# Tuning a minibinder against a putative bacterial antitoxin

The starting design is a helical minibinder of 79 residues. It sits against a putative toxin-antitoxin system antitoxin component (TIGR02293 family) from Pseudomonadota.

Target: MSTLSDQSRSSPKQPGRPPAHAFWKMAHKLGTMSESDRIQSIKAGFNFEMANAAKQTFRLTSQNIGTLLNLSVATFERRRKDAKPLDAVASERLDRIAAIALMAEEVFEDAAAASEWMATPNPALNGNAPVMHCETSIGARQVRRILNALEWGGVV

Starting design: SRRRLIERARELLERFAERPSPEIAAQLREVFRRLARAIRRSEGEDRREFVREVWPLAFRLVVLLERAEAAEAWRRAAR

A model of the two together, with the target as the first chain:
Amino acid sequence: MSTLSDQSRSSPKQPGRPPAHAFWKMAHKLGTMSESDRIQSIKAGFNFEMANAAKQTFRLTSQNIGTLLNLSVATFERRRKDAKPLDAVASERLDRIAAIALMAEEVFEDAAAASEWMATPNPALNGNAPVMHCETSIGARQVRRILNALEWGGVV
Amino acid sequence: SRRRLIERARELLERFAERPSPEIAAQLREVFRRLARAIRRSEGEDRREFVREVWPLAFRLVVLLERAEAAEAWRRAAR
Repeated sequence: MSTLSDQSRSSPKQPGRPPAHAFWKMAHKLGTMSESDRIQSIKAGFNFEMANAAKQTFRLTSQNIGTLLNLSVATFERRRKDAKPLDAVASERLDRIAAIALMAEEVFEDAAAASEWMATPNPALNGNAPVMHCETSIGARQVRRILNALEWGGVV
Repeated sequence: SRRRLIERARELLERFAERPSPEIAAQLREVFRRLARAIRRSEGEDRREFVREVWPLAFRLVVLLERAEAAEAWRRAAR
């Protein structure tokens, strides 16, 4: 059961290019779900459109999104072509990125500014963009600590 | 003022990097609490510029605190 697509307001899109703001719409939907519903959604596998939307929103190459989701470029492109759901591992990694994106949106009070921040490489992160720093759970924790410090101050 | 808080954070981060101490850490926590409060009071493009200016300092704080914690754990293990 996936609640990540918006089918009520527009015609179905051709595979391969999500609508503008599609990632944020899906991330906001995830943020309103109970933990039980999020777990079930992850196990069922997110709609591939969420991976496409993240790729577009954070200006990622196929290599970069594959690294984030633990997929080869070949597997990513094959699933895009076939429109197959993401597996549970990729879905959980994407859920993690969405949760951090929502935290960034709160700090910036602007989705576009949060997107730009997450996508922009920075020397403070050894040249990585914040979104790419979230490839590992440790890196994601560091990004959460940064965002928490900005919102609430010196978290130890 | 915002500018003074940012300059204070930079000064304290430099001192902490060179010579970590509990006193400097406490001062850093207080400065970042004030920065976070100031960010919460700001809005619009002003808030976005403020966050862009402060977030690298927050990351440096996170890294320095992790280093200090690791150094402390090493000393405890050596006892």

The binder's third helix provides most of the contact. Its V51, V54, W55, A58 and F59 cover a largely hydrophobic target surface that includes F108, W117, L125, I146 and L150. Charges flank this strip: binder R47 pairs with target E109 at one end, and binder E66 with target R141 and R145 at the other. The second helix leans on the target's C-terminal region, at W152 and V156.

Structures and outcomes here are computed rather than measured, with each mutation's effect inferred from a prediction of the complex. Every step mutates the running best, which is at first the starting design.

## Step 1: V to W at position 62

Think of this mutation as a large downgrade to predicted binding. The binder's V62, on the third helix, rests against target R145. With tryptophan there, the model cannot place the binder reliably, so there are no new contacts to read. The double ring may simply be too large for the space. Valine stays.

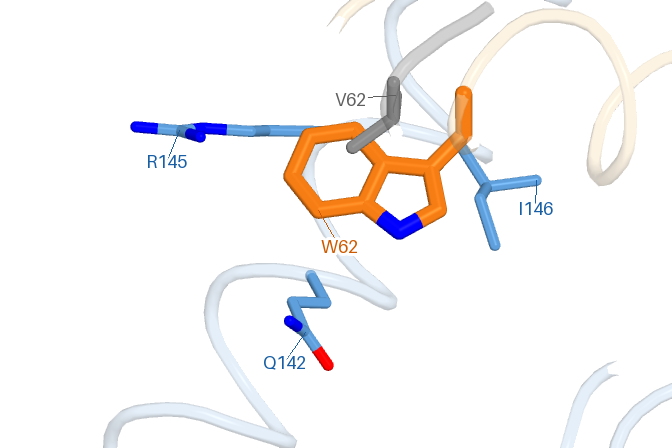
V to W at position 62, with the old side chain in gray, the new one in orange, and target Q142, R145 and I146 in blue. In every panel, a dashed line is a polar contact in that particular model; the text follows the consensus of the predictions, so the two can differ.

## Step 2: L to Q at position 65

What this mutation produces is tighter predicted binding. On the third helix, leucine only grazes target R145 and V155, whereas glutamine settles against target V156. A polar side chain may suit this edge of the interface, near the end of the target's chain. Q65 joins the running best.

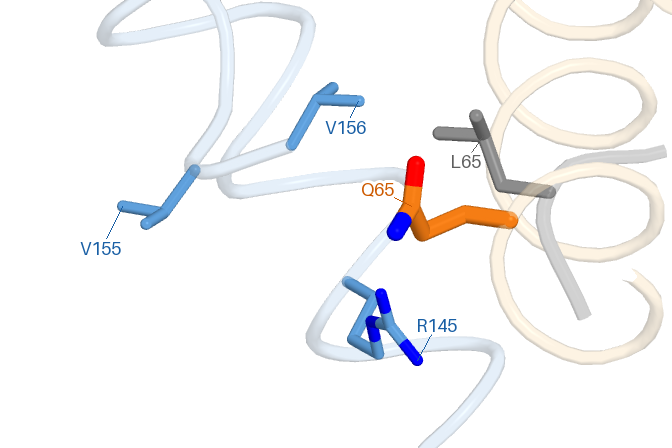
L to Q at position 65, beside target R145, V155 and V156.

## Step 3: I to L at position 39, F to R at position 59

This variant is one to drop, as it is predicted to bind far worse. On the second helix, L39 makes firmer contact with target L150 than isoleucine does. On the third, R59 keeps phenylalanine's contacts with target A124, L125 and I146, loses Q142, and adds a hydrogen bond to the A124 backbone. Placing a charge on a hydrophobic patch plausibly costs more than that bond repays, though neither mutation is tested alone.

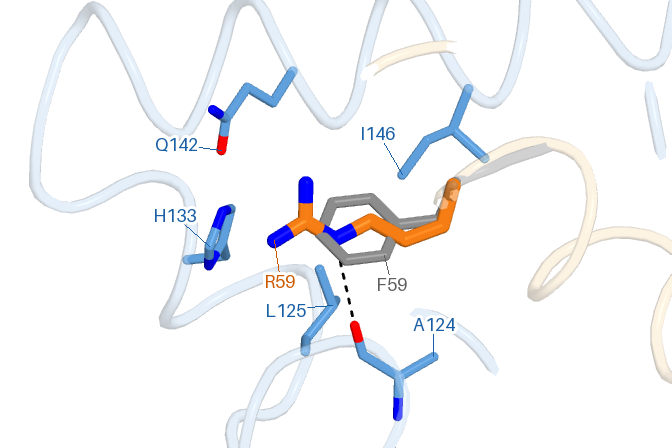
F to R at position 59, among target A124, L125, H133, Q142 and I146.

## Step 4: R to K at position 40

Think of this swap as an upgrade to modelled binding. In the running best, R40 on the second helix donates a hydrogen bond to the backbone of target E151. Lysine keeps both the bond and the positive charge, and it also lies against E151, so its slimmer tip may fit more closely. K40 is carried forward.

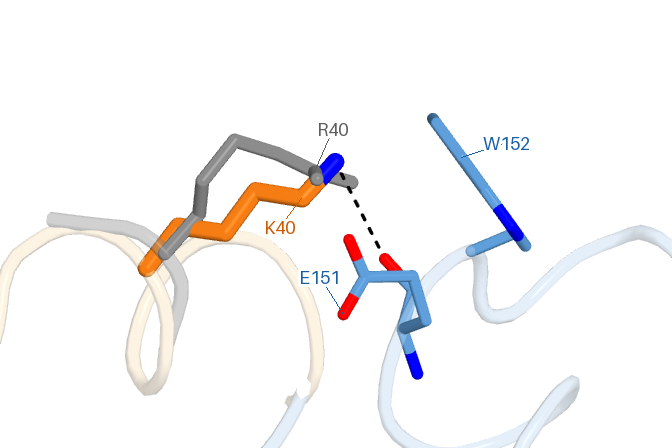
R to K at position 40, next to target E151 and W152.

## Step 5: A to W at position 58, E to N at position 66

What this pair produces is far weaker predicted binding, and it is set aside. The binder's small A58 sits against target I146 and L150, while its E66 forms salt bridges with target R141 and R145 and a hydrogen bond with Q142. The variant has no dependable modelled position on the target. Crowding at 58 is a reasonable suspect, but the lost charge at 66 could contribute.

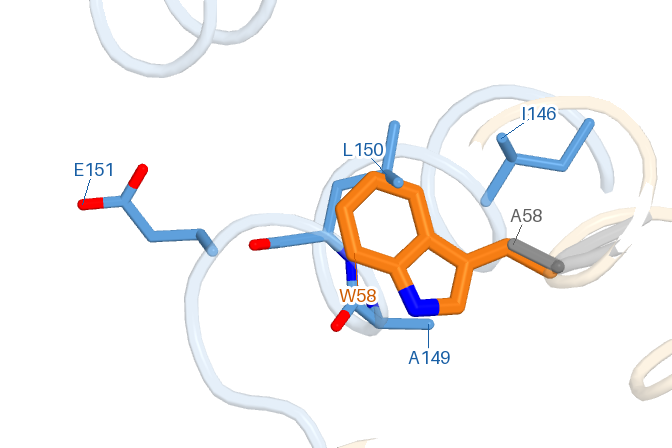
A to W at position 58, laid onto the earlier design's pose near target I146, A149, L150 and E151.

## Step 6: L to I at position 61

The isoleucine variant is dropped, with weaker binding expected. This third-helix position shifts its contact from target V156 to V155. Elsewhere, binder R29 gains a hydrogen bond to the backbone of target V156, and binder F32 meets target V155. These contacts do not explain the decline.

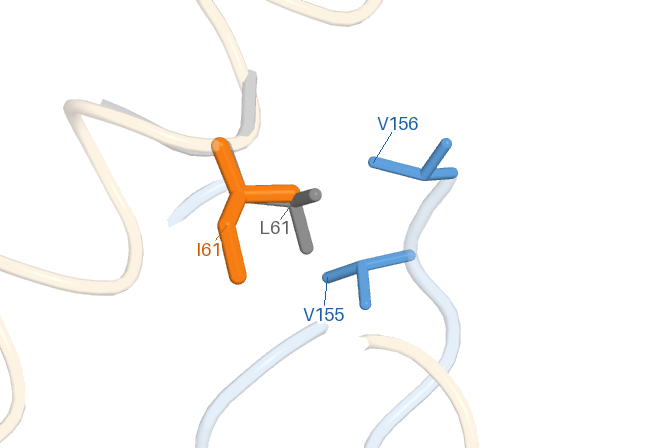
L to I at position 61, alongside target V155 and V156.

## Step 7: A to M at position 58

Count this mutation as a downgrade to predicted binding. Methionine retains alanine's contacts with target I146 and L150 and reaches A149 and V156, and binder V62 also picks up V156. However, the binder's F32, A36 and W55 lose touch with target G153, W152 and L150, respectively. The longer side chain seems to pry other parts of the interface apart, which would also fit the result with tryptophan here. Alanine stays.

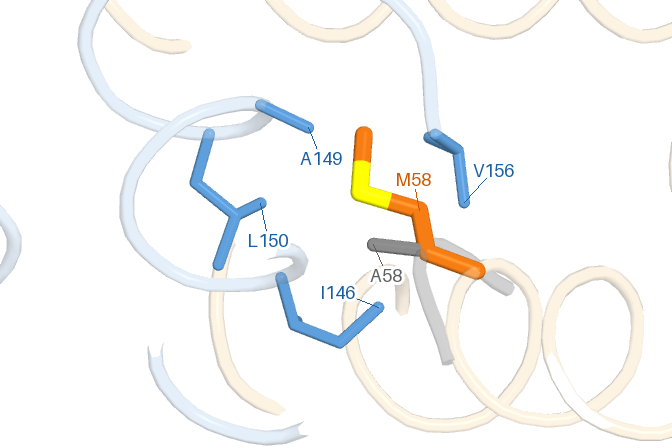
A to M at position 58, with target I146, A149, L150 and V156.

## Step 8: E to K at position 43, R to M at position 52

What these mutations produce, where the target is concerned, is tighter computed binding. The binder's E43, in the loop before the third helix, has no stable partner on the target, while K43 forms a salt bridge with target E109. On the third helix, R52 only brushes target F108, while M52 nestles against both F108 and W117.

Both changes make chemical sense, with a positive charge facing an acid and a flexible nonpolar chain covering aromatic rings, but their shares of the gain cannot be separated. Both enter the running best, even though binder Q65 loses its contact with target V156.

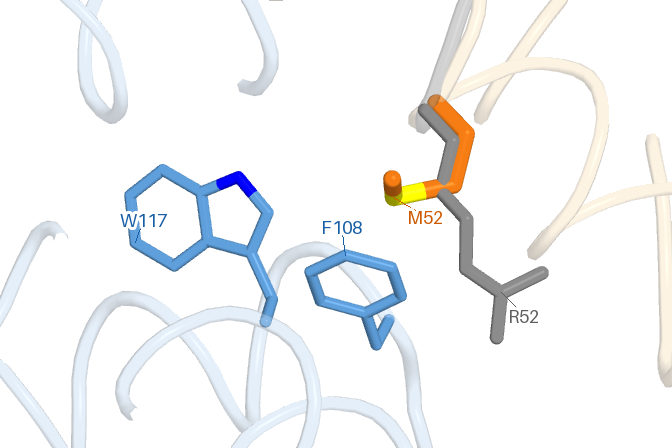
R to M at position 52, beside target F108 and W117.

## Step 9: R to E at position 29, F to L at position 50

This variant brings no real gain or loss in predicted binding. On the second helix, R29 skims target G153, whereas E29 rests on target V155. Position 50, on the third helix, makes no lasting target contact with either side chain. Binder I39 also gains a contact with target L150, but these additions seem to count for little, and the running best stands.

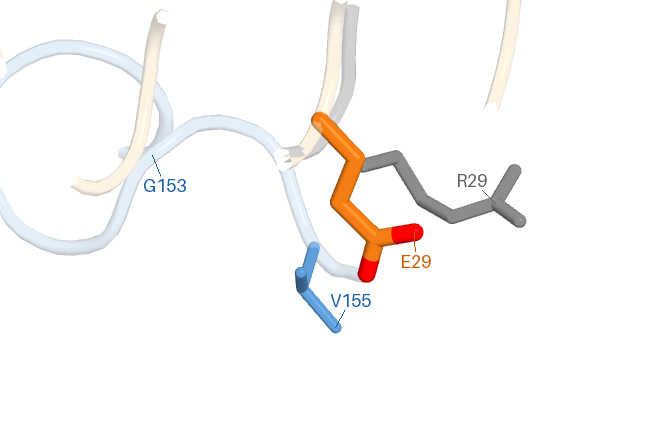
R to E at position 29, near target G153 and V155.

## Step 10: E to S at position 66

Think of this mutation as roughly neutral for modelled binding. Serine gives up glutamate's salt bridges to target R141 and R145 and its hydrogen bond to Q142. It forms a hydrogen bond to R145 instead, and binder Q65 regains target V156. The salt bridges may be worth little, as exposed ones often are, or the new contacts may compensate. E66 is retained.

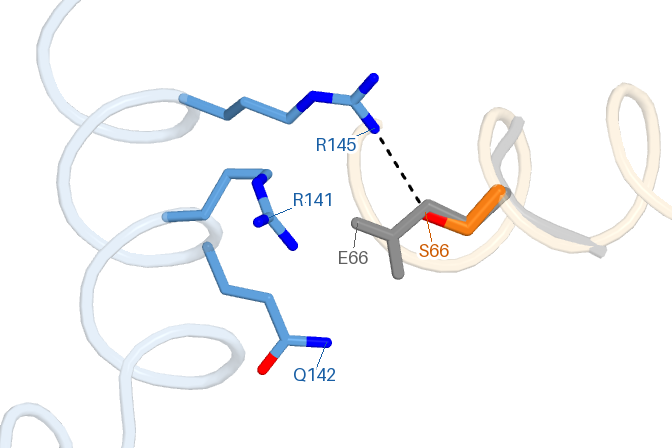
E to S at position 66, facing target R141, Q142 and R145.

## Step 11: F to V at position 59

What valine produces here is essentially unaltered predicted binding. It still touches target A124, L125 and I146, though not Q142. The binder's W55 and A58 lose target I146, and its V62 loses target Q142 as E66 moves against that residue. The patch appears to accept a smaller hydrophobic side chain, but with nothing gained, F59 stays.

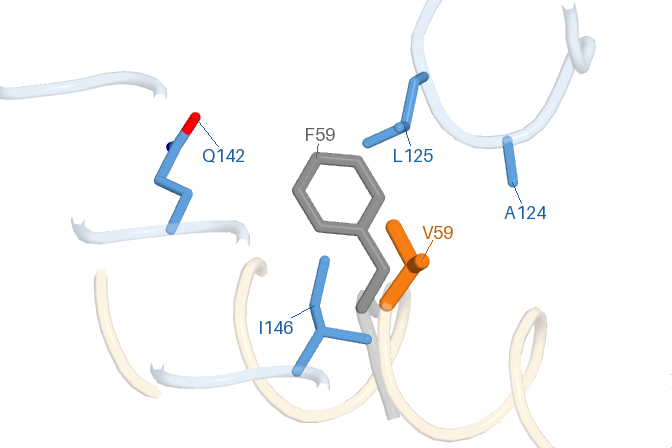
F to V at position 59, with target A124, L125, Q142 and I146.

## Step 12: V to R at position 62

The arginine variant is a drop, predicted to bind far worse. In the running best, V62 fits against target Q142, R145 and I146. Arginine keeps only R145, bringing two positive charges close together. The binder also loses the E66 salt bridge to target R141, the A58 contact with I146 and the F59 contact with Q142. Repulsion probably contributes, but uncharged tryptophan also fares badly here, so bulk may be the shared problem.

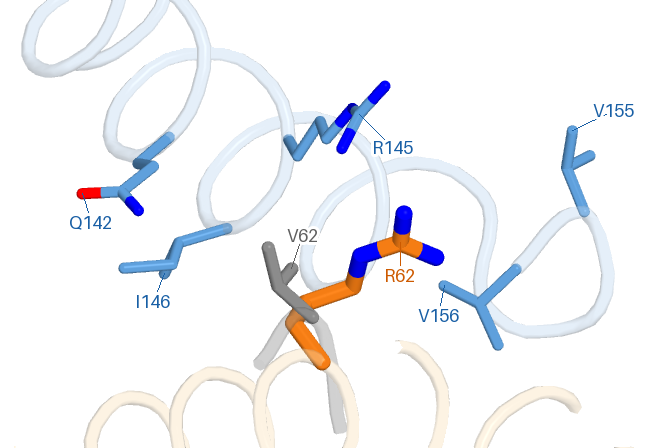
V to R at position 62, among target Q142, R145, I146, V155 and V156.

## Step 13: F to L at position 59

Consider this a neutral mutation for expected binding. Like valine, leucine holds on to target A124, L125 and I146 and lets go of Q142. That suggests hydrophobic character matters more here than an aromatic ring. The running best is unchanged.

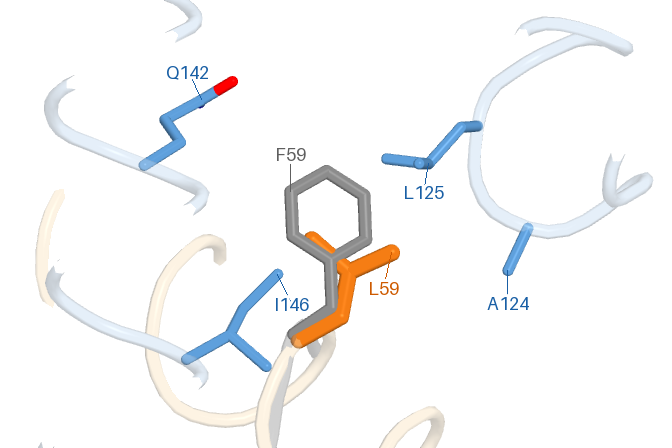
F to L at position 59, beside target A124, L125, Q142 and I146.

## Step 14: A to H at position 25, R to E at position 29

What this second-helix pair produces is much the same predicted binding. Neither alanine nor histidine at 25 engages the target consistently, and position 29 trades a faint touch on target G153 for one on G154. Both seem too peripheral to matter much, and neither mutation is kept.

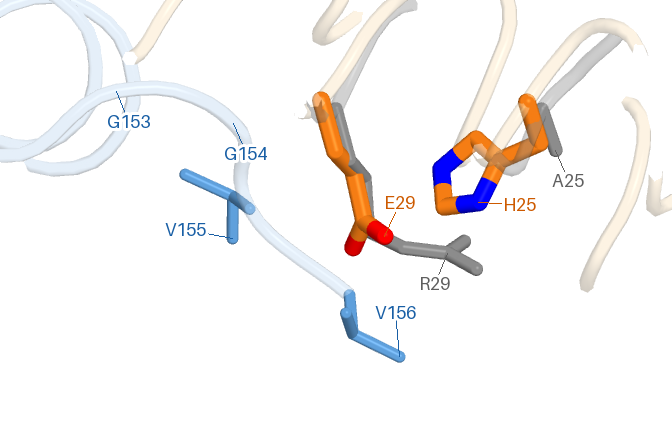
R to E at position 29 and A to H at position 25, with target G153, G154, V155 and V156.

## Step 15: W to Y at position 55, E to Y at position 66

The double tyrosine variant is dropped, as its modelled binding is weaker. The binder's W55 spans target W117, N122, A124, L125, I146 and L150, and the smaller tyrosine keeps only W117, N122 and I146. At 66, the salt bridges and hydrogen bond give way to glancing contacts with target I138, R141 and R145. Binder A58 and F59 also lose target I146 and Q142, respectively.

Since serine is tolerated at 66, the missing tryptophan is the likelier cause, although a bulky tyrosine at 66 could carry its own cost.

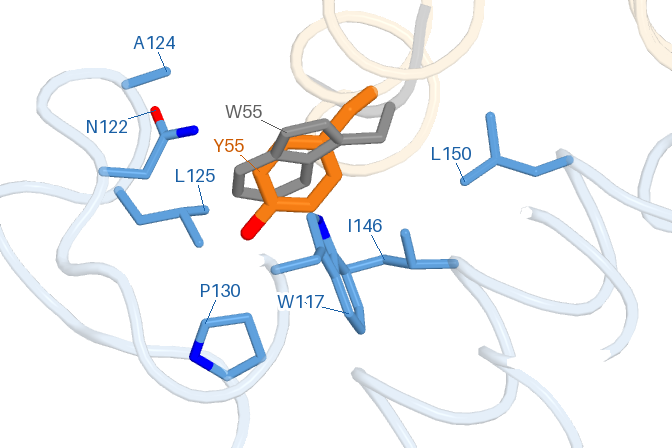
W to Y at position 55, amid target W117, N122, A124, L125, I146 and L150.

## Step 16: I to T at position 24, R to E at position 29

Think of this pair as about neutral for predicted binding. Position 24, on the second helix, has no persistent target contact before or after, and E29 again grazes target G154 in place of G153. Even a charge reversal seems to matter little at this fringe. Neither mutation is carried forward.

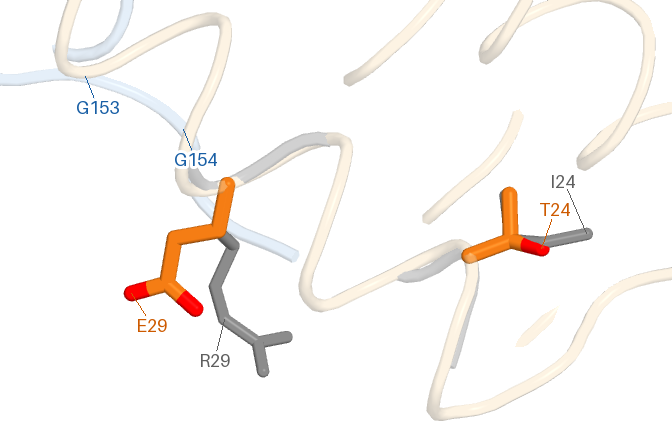
R to E at position 29 and I to T at position 24, with target G153 and G154.

## The final design

The overall best carries R to K at position 40, E to K at position 43, R to M at position 52 and L to Q at position 65. It is predicted to bind far better than the starting design, and its interface is modelled with confidence.

Final design: SRRRLIERARELLERFAERPSPEIAAQLREVFRRLARAIKRSKGEDRREFVMEVWPLAFRLVVLQERAEAAEAWRRAAR

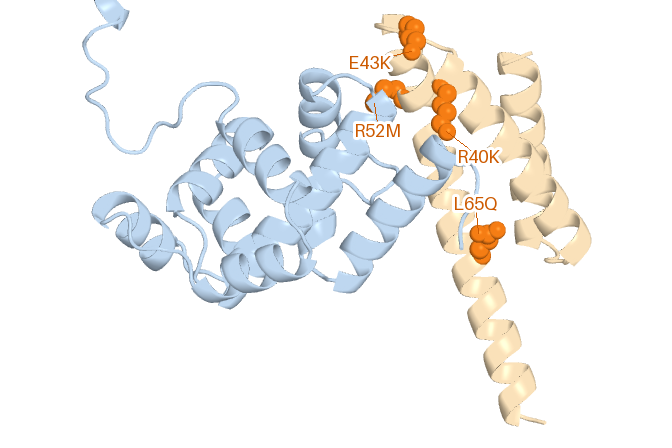
The whole final complex, with the target in pale blue, the binder in pale orange and side chains that differ from the start as orange spheres.

## What this target wants from a binder

The predictions favor a hydrophobic helix face with carefully sized side chains. At its center, a broad tryptophan at binder position 55 reaches from target W117 to L150, supported by valines at 51 and 54. Position 59 accepts phenylalanine, leucine or valine against target A124, L125 and I146. Positions 58 and 62 do best with the small residues they start with, alanine and valine.

Around that core, the predictions favor lysine at binder position 40 against target E151, and glutamine at 65. They also favor lysine at 43 together with methionine at 52, the first joining binder R47 at target E109 and the second covering target F108 and W117. Binder position 66 takes glutamate or serine, and the changes tried at 24, 25, 29 and 50 make little difference.

The clearest things to avoid, by these predictions, are extra bulk at binder position 58 or 62, including an arginine at 62 beside target R145, and isoleucine for leucine at 61. Arginine at 59 and tyrosine at 55 also look unfavorable, though each is seen only alongside another mutation.